A nanobody against a MarR family transcriptional regulator

The target, a MarR family winged helix-turn-helix regulator from Micrococcales: MPAPDVPVQLQLDNQLCFALYRASRAVIRSYGPVLDELGITYVQYLALLVLWQDAPLAVGAVGARLHLETSTLTPLLKRMEESGLVTRTRDPQDERRVLIDLTPQGWAMQDQARGVPEQVYSCFGLAPDEARRLHLTLTELADTLEGVTGAEDRPSAR

The starting nanobody (VHH): QVQLVESGGGLVQPGGSLRLSCAASGFTFKYRYMSWVRQAPGEGFEWVSSIAAVGKIFDGDSAKGRFTTSRDDAKNTLYLQMSNLQPEDTGVYYCATEPLWGVKPGEISWGQGTQVTVSS

A model of the two together, with the target as the first chain:
């Protein structure tokens, strides 16, 4: 029997959202060999990027930068503390807050990571302006989907 | 300091061949996207071809079927093999590169160029 007629909008190869999903997973996997040498995961690497710029920070501020909820971020930061990369201390000015700071080992990791972006991006096979356009497009998409709060019937993530 | 030095240009008859080289230093060549660009007399710049670190080649219209771009990462050298050259291929051929690490464009580095002249 011939293959059934599947509407084009329901064919997998026509799914923009699947292309995004698949590419995201492939990018994260491409970090694996590079970050394994540093002994960190991709999300730990992202947390370090934030902390290298702005430590010390409250857990909530780290979450805001990474677009991650505190419930996701707290186990990650606890593992990073156990690995000797960060400290987690109660804020003496607000005992509801936990402050995250880098250890000397966490700071030393920055020098070890200097080559990571170029090494990973070299695997993408994109021209530089293609990669920059993709970055901007994905950022705009994420900003749109995470919403611009301004209507009272759309709660903000405050 | 990024340095790019082209060589291999010269005078050739129509139908002839040349191999251009670009010796690179001051950056990690094996991770870098590399390009050939040319400028004909009295014209603007024309992108000829590029090669990504993974070896993927991007050819401009003028390069397709006649020019082959390659790289030797051990020698930090970019190559352009040109065949069946015609008078309209006359110009200065430049090696160029820019780094990629985010939304902010890197500064493009250029060589001094090598002259290719196709005439009888």

Numbering is sequential along each chain, not by an antibody scheme. Every residue named from 114 upward is the target's, and all lower numbers are the binder's. The site comprises two helical stretches and the loop between them, Gly125 to Ala127. It offers nonpolar surface at Tyr121 and Pro128, and charges at Glu118, Glu130 and Arg132.

All structures and binding outcomes here come from computation, and none from measurement. Each trial makes substitutions in the template, the best design so far, and is compared with it.

Trial 1. Tyr31His + Arg32His + Tyr33Trp. Computed binding goes down sharply, and no reliable pose emerges. In the template, these CDR1 residues span the site: Tyr31 lies against the target's Glu118, Gln119 and Ser122, Arg32 forms a salt bridge with Glu118, and Tyr33 rests on Ala127 and Pro128. Histidine is smaller than tyrosine and, unlike arginine, mostly uncharged, so both packing and charge pairing may suffer.

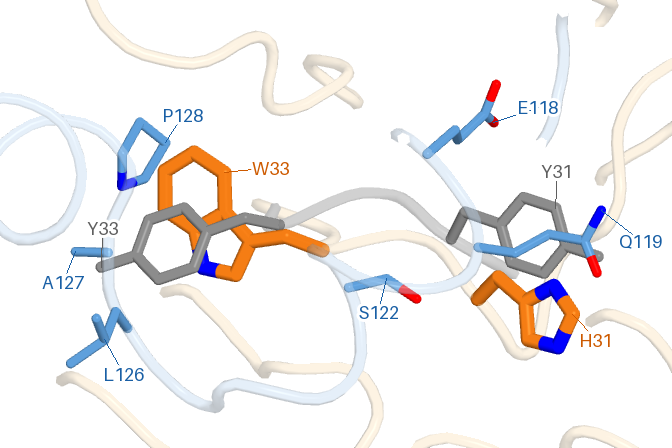
Tyr31His and Tyr33Trp near the target's Glu118, Gln119, Ser122 and Pro128, with old side chains gray, new ones orange and target residues blue. The close-ups each come from a single predicted structure, whose polar contacts are dashed; the text goes by what most predictions agree on, which may be fewer bonds.

Trial 2. Tyr31Lys + Ala53Thr + Trp101Leu + Lys104Glu. The modelled interaction gets much weaker. Lysine removes the ring at 31, and threonine adds a branch where Ala53 of CDR2 meets the target's Ser122. Trp101 and Lys104 of CDR3 only graze Tyr121 and Arg132, respectively. With the variant's position uncertain, the cause cannot be narrowed down.

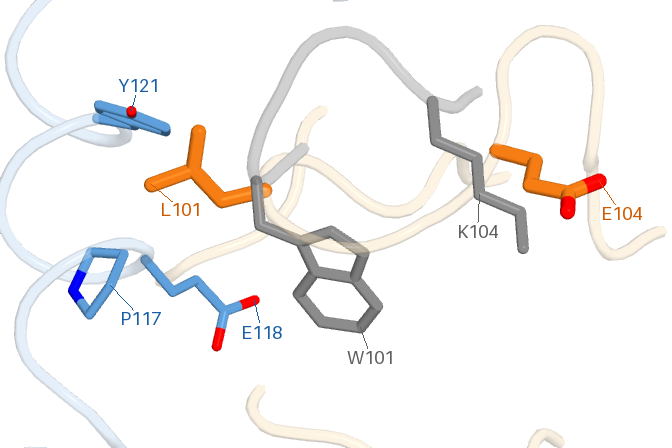
Trp101Leu and Lys104Glu with the target's Pro117, Glu118 and Tyr121, the variant overlaid on the template's pose.

Trial 3. Phe58Arg + Pro105Gly. Computed binding goes up, and this design becomes the template. In CDR2, Phe58 only brushes the target, whereas Arg58 hydrogen-bonds to the backbone of Gly125 and forms a salt bridge with Glu130. Its charged tip appears better suited to these oxygens than a nonpolar ring. In CDR3, Gly105 replaces proline's packing on Arg132 with a backbone hydrogen bond. The binder's Tyr33 also gains Leu126 and Ala52 gains Gly125, while Val103 loses Leu136. Either substitution may contribute.

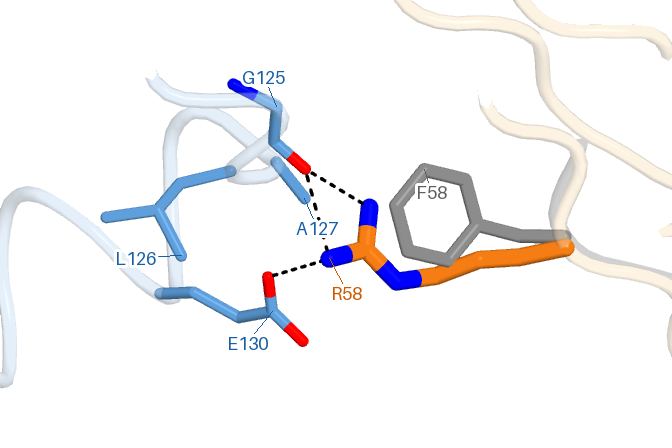
Phe58Arg beside the target's Gly125, Leu126, Ala127 and Glu130.

Trial 4. Tyr31Trp + Tyr33Leu + Arg58Lys. Computed binding falls steeply, leaving no dependable model of the complex. Tryptophan enlarges the ring at 31, leucine removes the one covering the target's Leu126 to Pro128, and lysine keeps the charge at 58 with less reach. Their effects cannot be separated here.

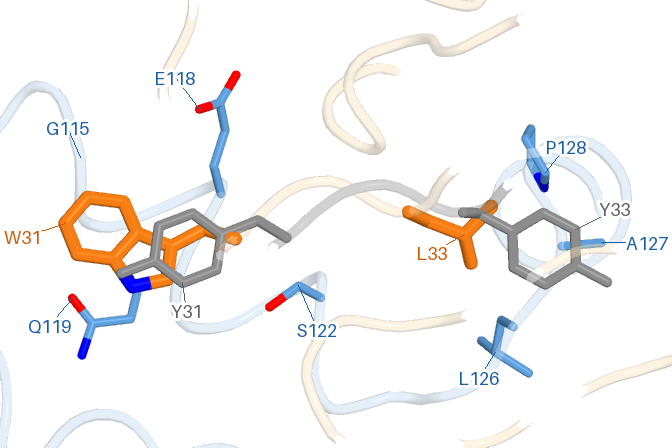
Tyr31Trp and Tyr33Leu near the target's Gly115, Glu118, Gln119 and Leu126 to Pro128.

Trial 5. Tyr31Trp + Tyr33Phe + Leu100Ile + Val103Glu. The modelled interaction gets stronger, and all four are carried forward. Trp31 keeps tyrosine's contacts and extends to the target's Gly115, so tryptophan alone is unlikely to explain trial 4. Phe33 covers the same residues as tyrosine, suggesting that the hydroxyl is dispensable. In CDR3, Ile100 retains Tyr121 and Pro128, its backbone and that of Pro99 hydrogen-bond to Arg132, and Trp101 settles against Tyr121. Neither side chain at 103 makes a lasting contact.

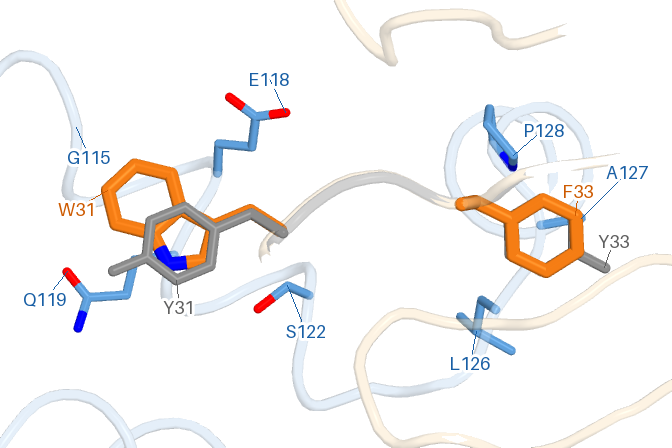
Tyr31Trp and Tyr33Phe with the target's Gly115, Glu118, Gln119, Ser122 and Leu126 to Pro128.

Trial 6. Phe33Ile + Ala52Gln + Ile100Val + Gly106Leu. Computed binding goes far down, and the binder cannot be placed with confidence. Isoleucine and valine offer less surface on either side of the target's Pro128, while glutamine may crowd Gly125, where Ala52 fits closely. Gly106 has no regular contact to lose.

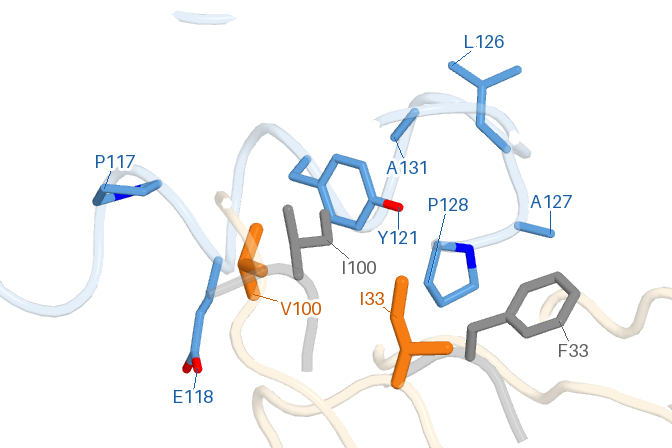
Ile100Val and Phe33Ile around the target's Tyr121, Leu126, Ala127 and Pro128.

Trial 7. Arg32Phe + Phe33Leu + Arg58Asn. The modelled interaction is much weaker, with no trustworthy pose. Neutral residues replace the arginines that pair with the target's Glu118 and Glu130, and the ring between them is gone. Any of these losses could loosen the binder.

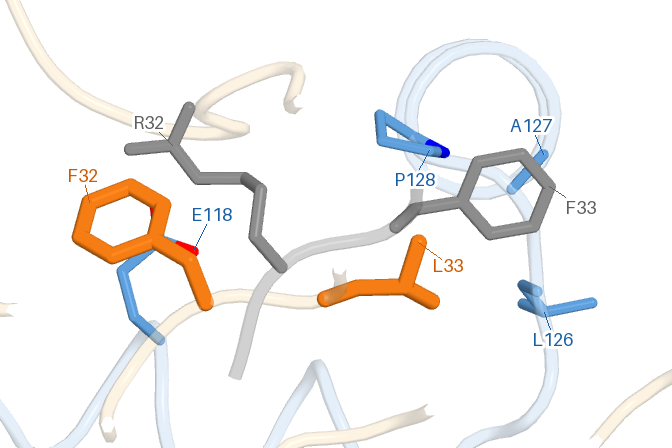
Phe33Leu and Arg32Phe near the target's Glu118, Leu126, Ala127 and Pro128.

Trial 8. Phe33Gly + Val54Ile + Arg58Leu + Pro99Trp. Computed binding drops heavily, and the docking becomes uncertain. Glycine leaves no side chain to cover the target's loop, and leucine cannot form the polar bonds of Arg58. Bulk is also added at Val54, which meets Cys123, and at Pro99, whose backbone bonds to Arg132.

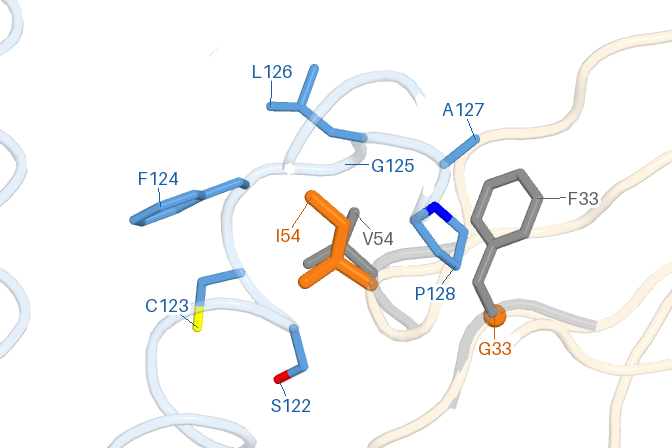
Phe33Gly and Val54Ile along the target's Ser122 to Pro128, the variant superimposed on the template's pose.

Trial 9. Arg58Tyr + Glu98Asn. The modelled interaction weakens greatly, and no convincing arrangement is found. In the template, Glu98 of CDR3 lies on the target's Pro128 and pairs with Arg132, while Arg58 pairs with Glu130. Both replacements can hydrogen-bond but are neutral, which suggests that charge matters in at least one of these places.

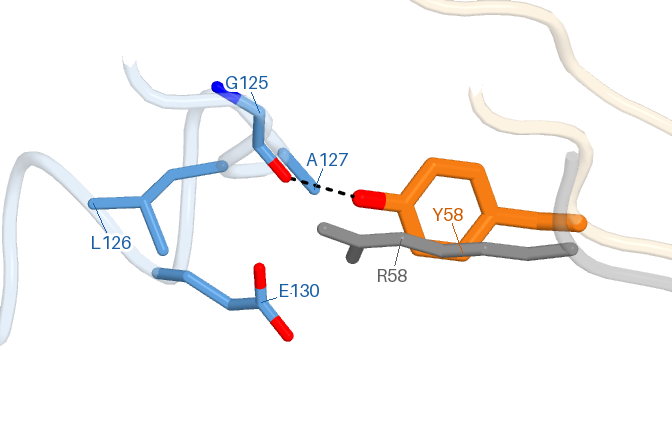
Arg58Tyr near the target's Gly125, Leu126, Ala127 and Glu130.

Trial 10. Arg58Lys + Ile100Gln. Computed binding goes down by a wide margin. Lys58 keeps the salt bridge to the target's Glu130 but not the bond to Gly125. Gln100 still meets Tyr121 but loses Pro128, and the backbone bonds from 99 and 100 to Arg132 disappear. Lysine seems to do only part of arginine's job, and a polar amide probably suits the proline ring poorly.

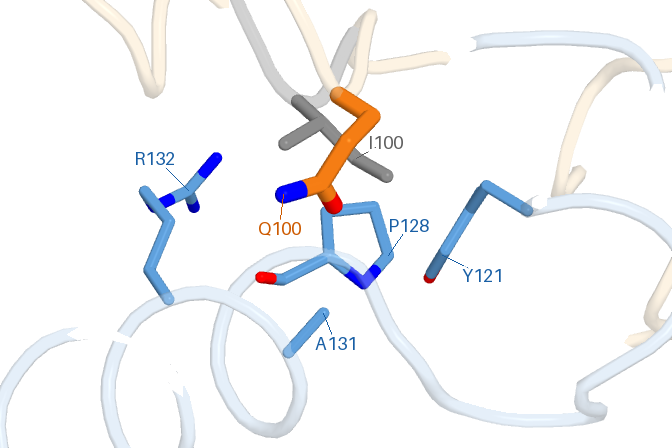
Ile100Gln with the target's Tyr121, Pro128, Ala131 and Arg132.

Trial 11. Phe33Met + Glu98Gln. The modelled interaction gets far weaker, and the binder's placement is unreliable. Methionine is hydrophobic but lacks a flat face to lay over the target's Leu126 to Pro128. Glutamine keeps glutamate's shape without its charge for Arg132. Even these mild changes are poorly tolerated together.

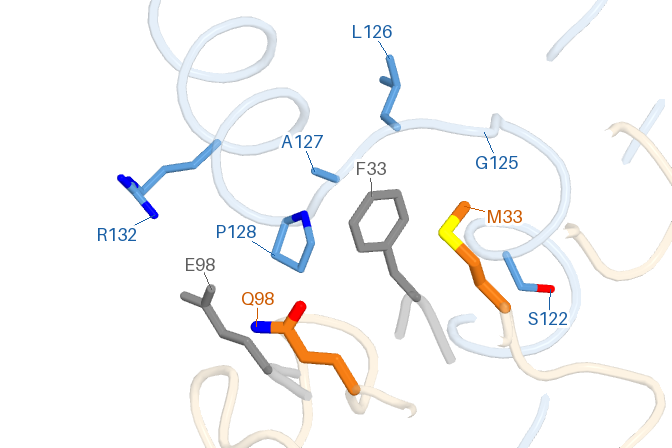
Phe33Met and Glu98Gln near the target's Leu126, Ala127, Pro128 and Arg132.

Trial 12. Arg32Gly + Ala52Gly. Computed binding declines sharply. The salt bridge to the target's Glu118 and the packing on Gly125 vanish, and the unchanged Phe33 loses Leu126. These side chains may help seat the ring, and the glycines may also make the binder's loops more flexible.

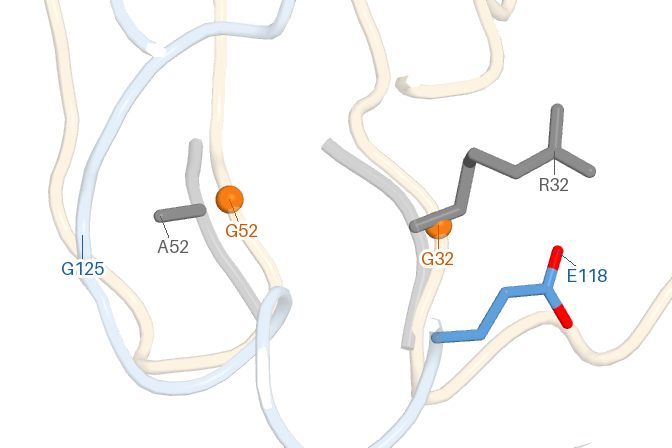
Arg32Gly and Ala52Gly opposite the target's Glu118 and Gly125.

Trial 13. Pro99Ser + Trp101Tyr + Gly105Ser. Computed binding goes up, giving a new template. In the preceding template, Trp101 lies against the target's Pro117, Glu118 and Tyr121; Tyr101 keeps Pro117 and Tyr121. Ser99 only skims Arg132, and Ser105, like the glycine before it, has no persistent contact. The backbone bonds to Arg132 are lost, but Ile100 now packs against it, and the unchanged Glu103 forms a salt bridge with Arg114. The gain may come from CDR3 resettling as a whole.

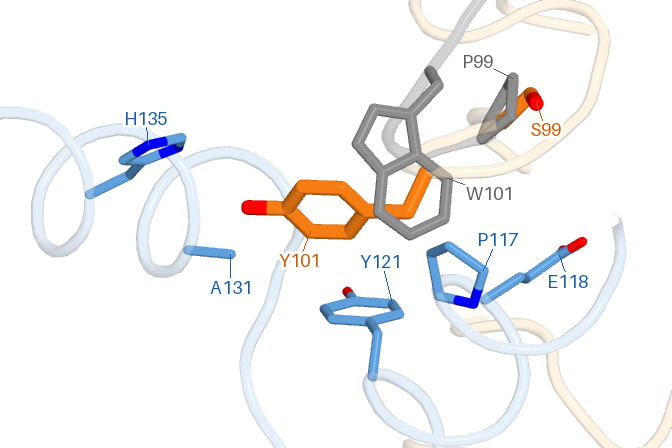
Trp101Tyr and Pro99Ser near the target's Pro117, Glu118, Tyr121 and His135, the old binder overlaid on the new pose.

Trial 14. Trp31Leu + Phe33Ala + Gly102Lys. A much weaker modelled interaction results, without a credible pose. The rings at 31 and 33 both give way to smaller side chains, probably uncovering much of the target's first helical stretch and loop. Lysine at 102, where glycine just reaches Glu118, does not compensate despite its complementary charge.

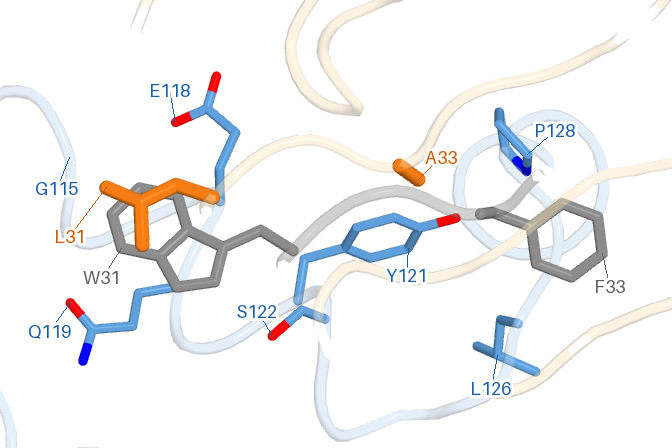
Trp31Leu and Phe33Ala near the target's Gly115, Glu118, Gln119, Leu126 and Pro128.

Trial 15. Arg32Tyr + Phe33Gly. Computed binding goes down a long way, and the binder shifts. Tyr32 packs against the target's Glu118 without a salt bridge, and Gly33 leaves the loop, barely reaching Ser122. Trp31 trades Glu118 and Ser122 for Arg114 and a backbone bond with Gln119, while Ala52 moves from Gly125 to Ser122. The original pair appears to keep the binder in register.

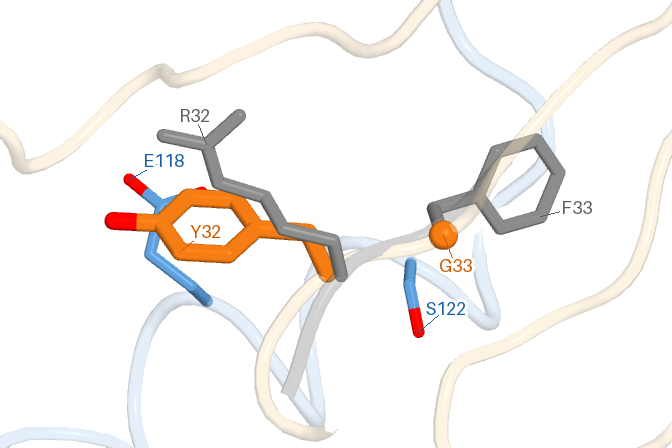
Phe33Gly and Arg32Tyr with the target's Glu118 and Ser122, the old binder superimposed on the new pose.

Trial 16. Trp31Tyr + Arg32Tyr + Glu103Val. The modelled interaction gets considerably weaker. Tyr31 hydrogen-bonds to the target's Gln119 but gives up Gly115. The salt bridges to Glu118 and Arg114 are lost, as is the packing of Ile100 on Arg132. Since earlier templates tolerate Tyr31 and Val103, losing Arg32 is a plausible cause, though it is not isolated.

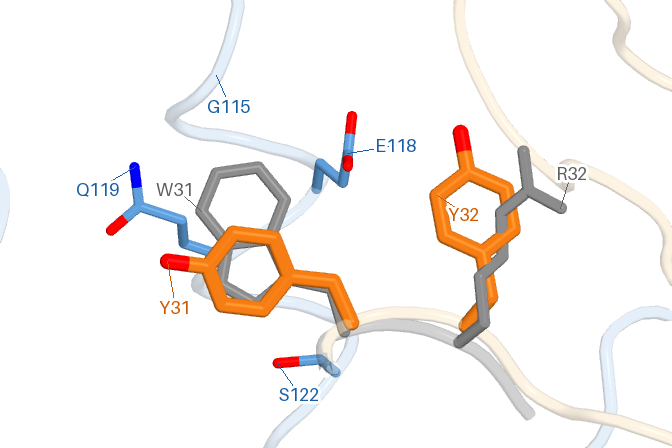
Trp31Tyr and Arg32Tyr beside the target's Gly115, Glu118, Gln119 and Ser122.

The best design overall comes from trial 13. It carries Tyr31Trp + Tyr33Phe + Phe58Arg + Pro99Ser + Leu100Ile + Trp101Tyr + Val103Glu + Pro105Ser. Its computed binding is far stronger than that of the start, and its interface is modelled with confidence.

Its sequence: QVQLVESGGGLVQPGGSLRLSCAASGFTFKWRFMSWVRQAPGEGFEWVSSIAAVGKIRDGDSAKGRFTTSRDDAKNTLYLQMSNLQPEDTGVYYCATESIYGEKSGEISWGQGTQVTVSS

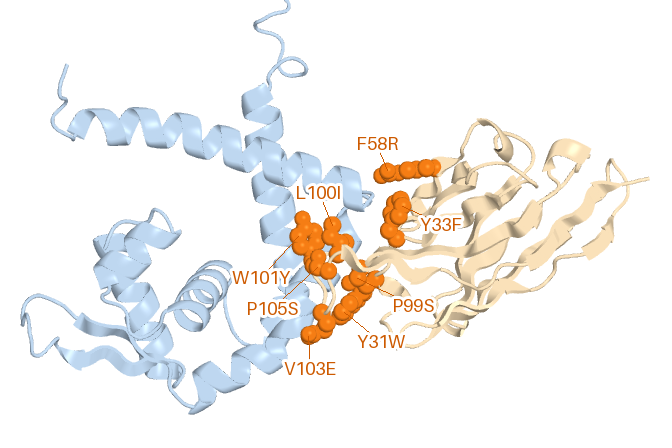
The whole final complex, with the target pale blue, the binder pale orange and side chains that differ from the start as orange spheres.

Because substitutions always come in groups, the preference at each position is an inference. The predictions favor a hydrophobic core in the binder: a large ring at 31 along the target's Gly115 to Ser122, phenylalanine or tyrosine at 33 over Leu126 to Pro128, isoleucine or leucine at 100 against Tyr121 and Pro128, and a ring at 101 beside Pro117 and Tyr121. Compact side chains at 52 to 54 fit against Ser122, Cys123 and Gly125.

Around this core, they favor complementary charges: Arg32 for the target's Glu118, Arg58 for Glu130 and the Gly125 backbone, Glu98 for Arg132 despite the nearby Asp129, and, more tentatively, Glu103 for Arg114. The changes to avoid, judging by the groups with weaker computed binding, are neutralizing 32, 58 or 98, using lysine at 58, shrinking 100 or making it polar, and replacing the six-membered ring at 33 with an aliphatic side chain, glycine or tryptophan.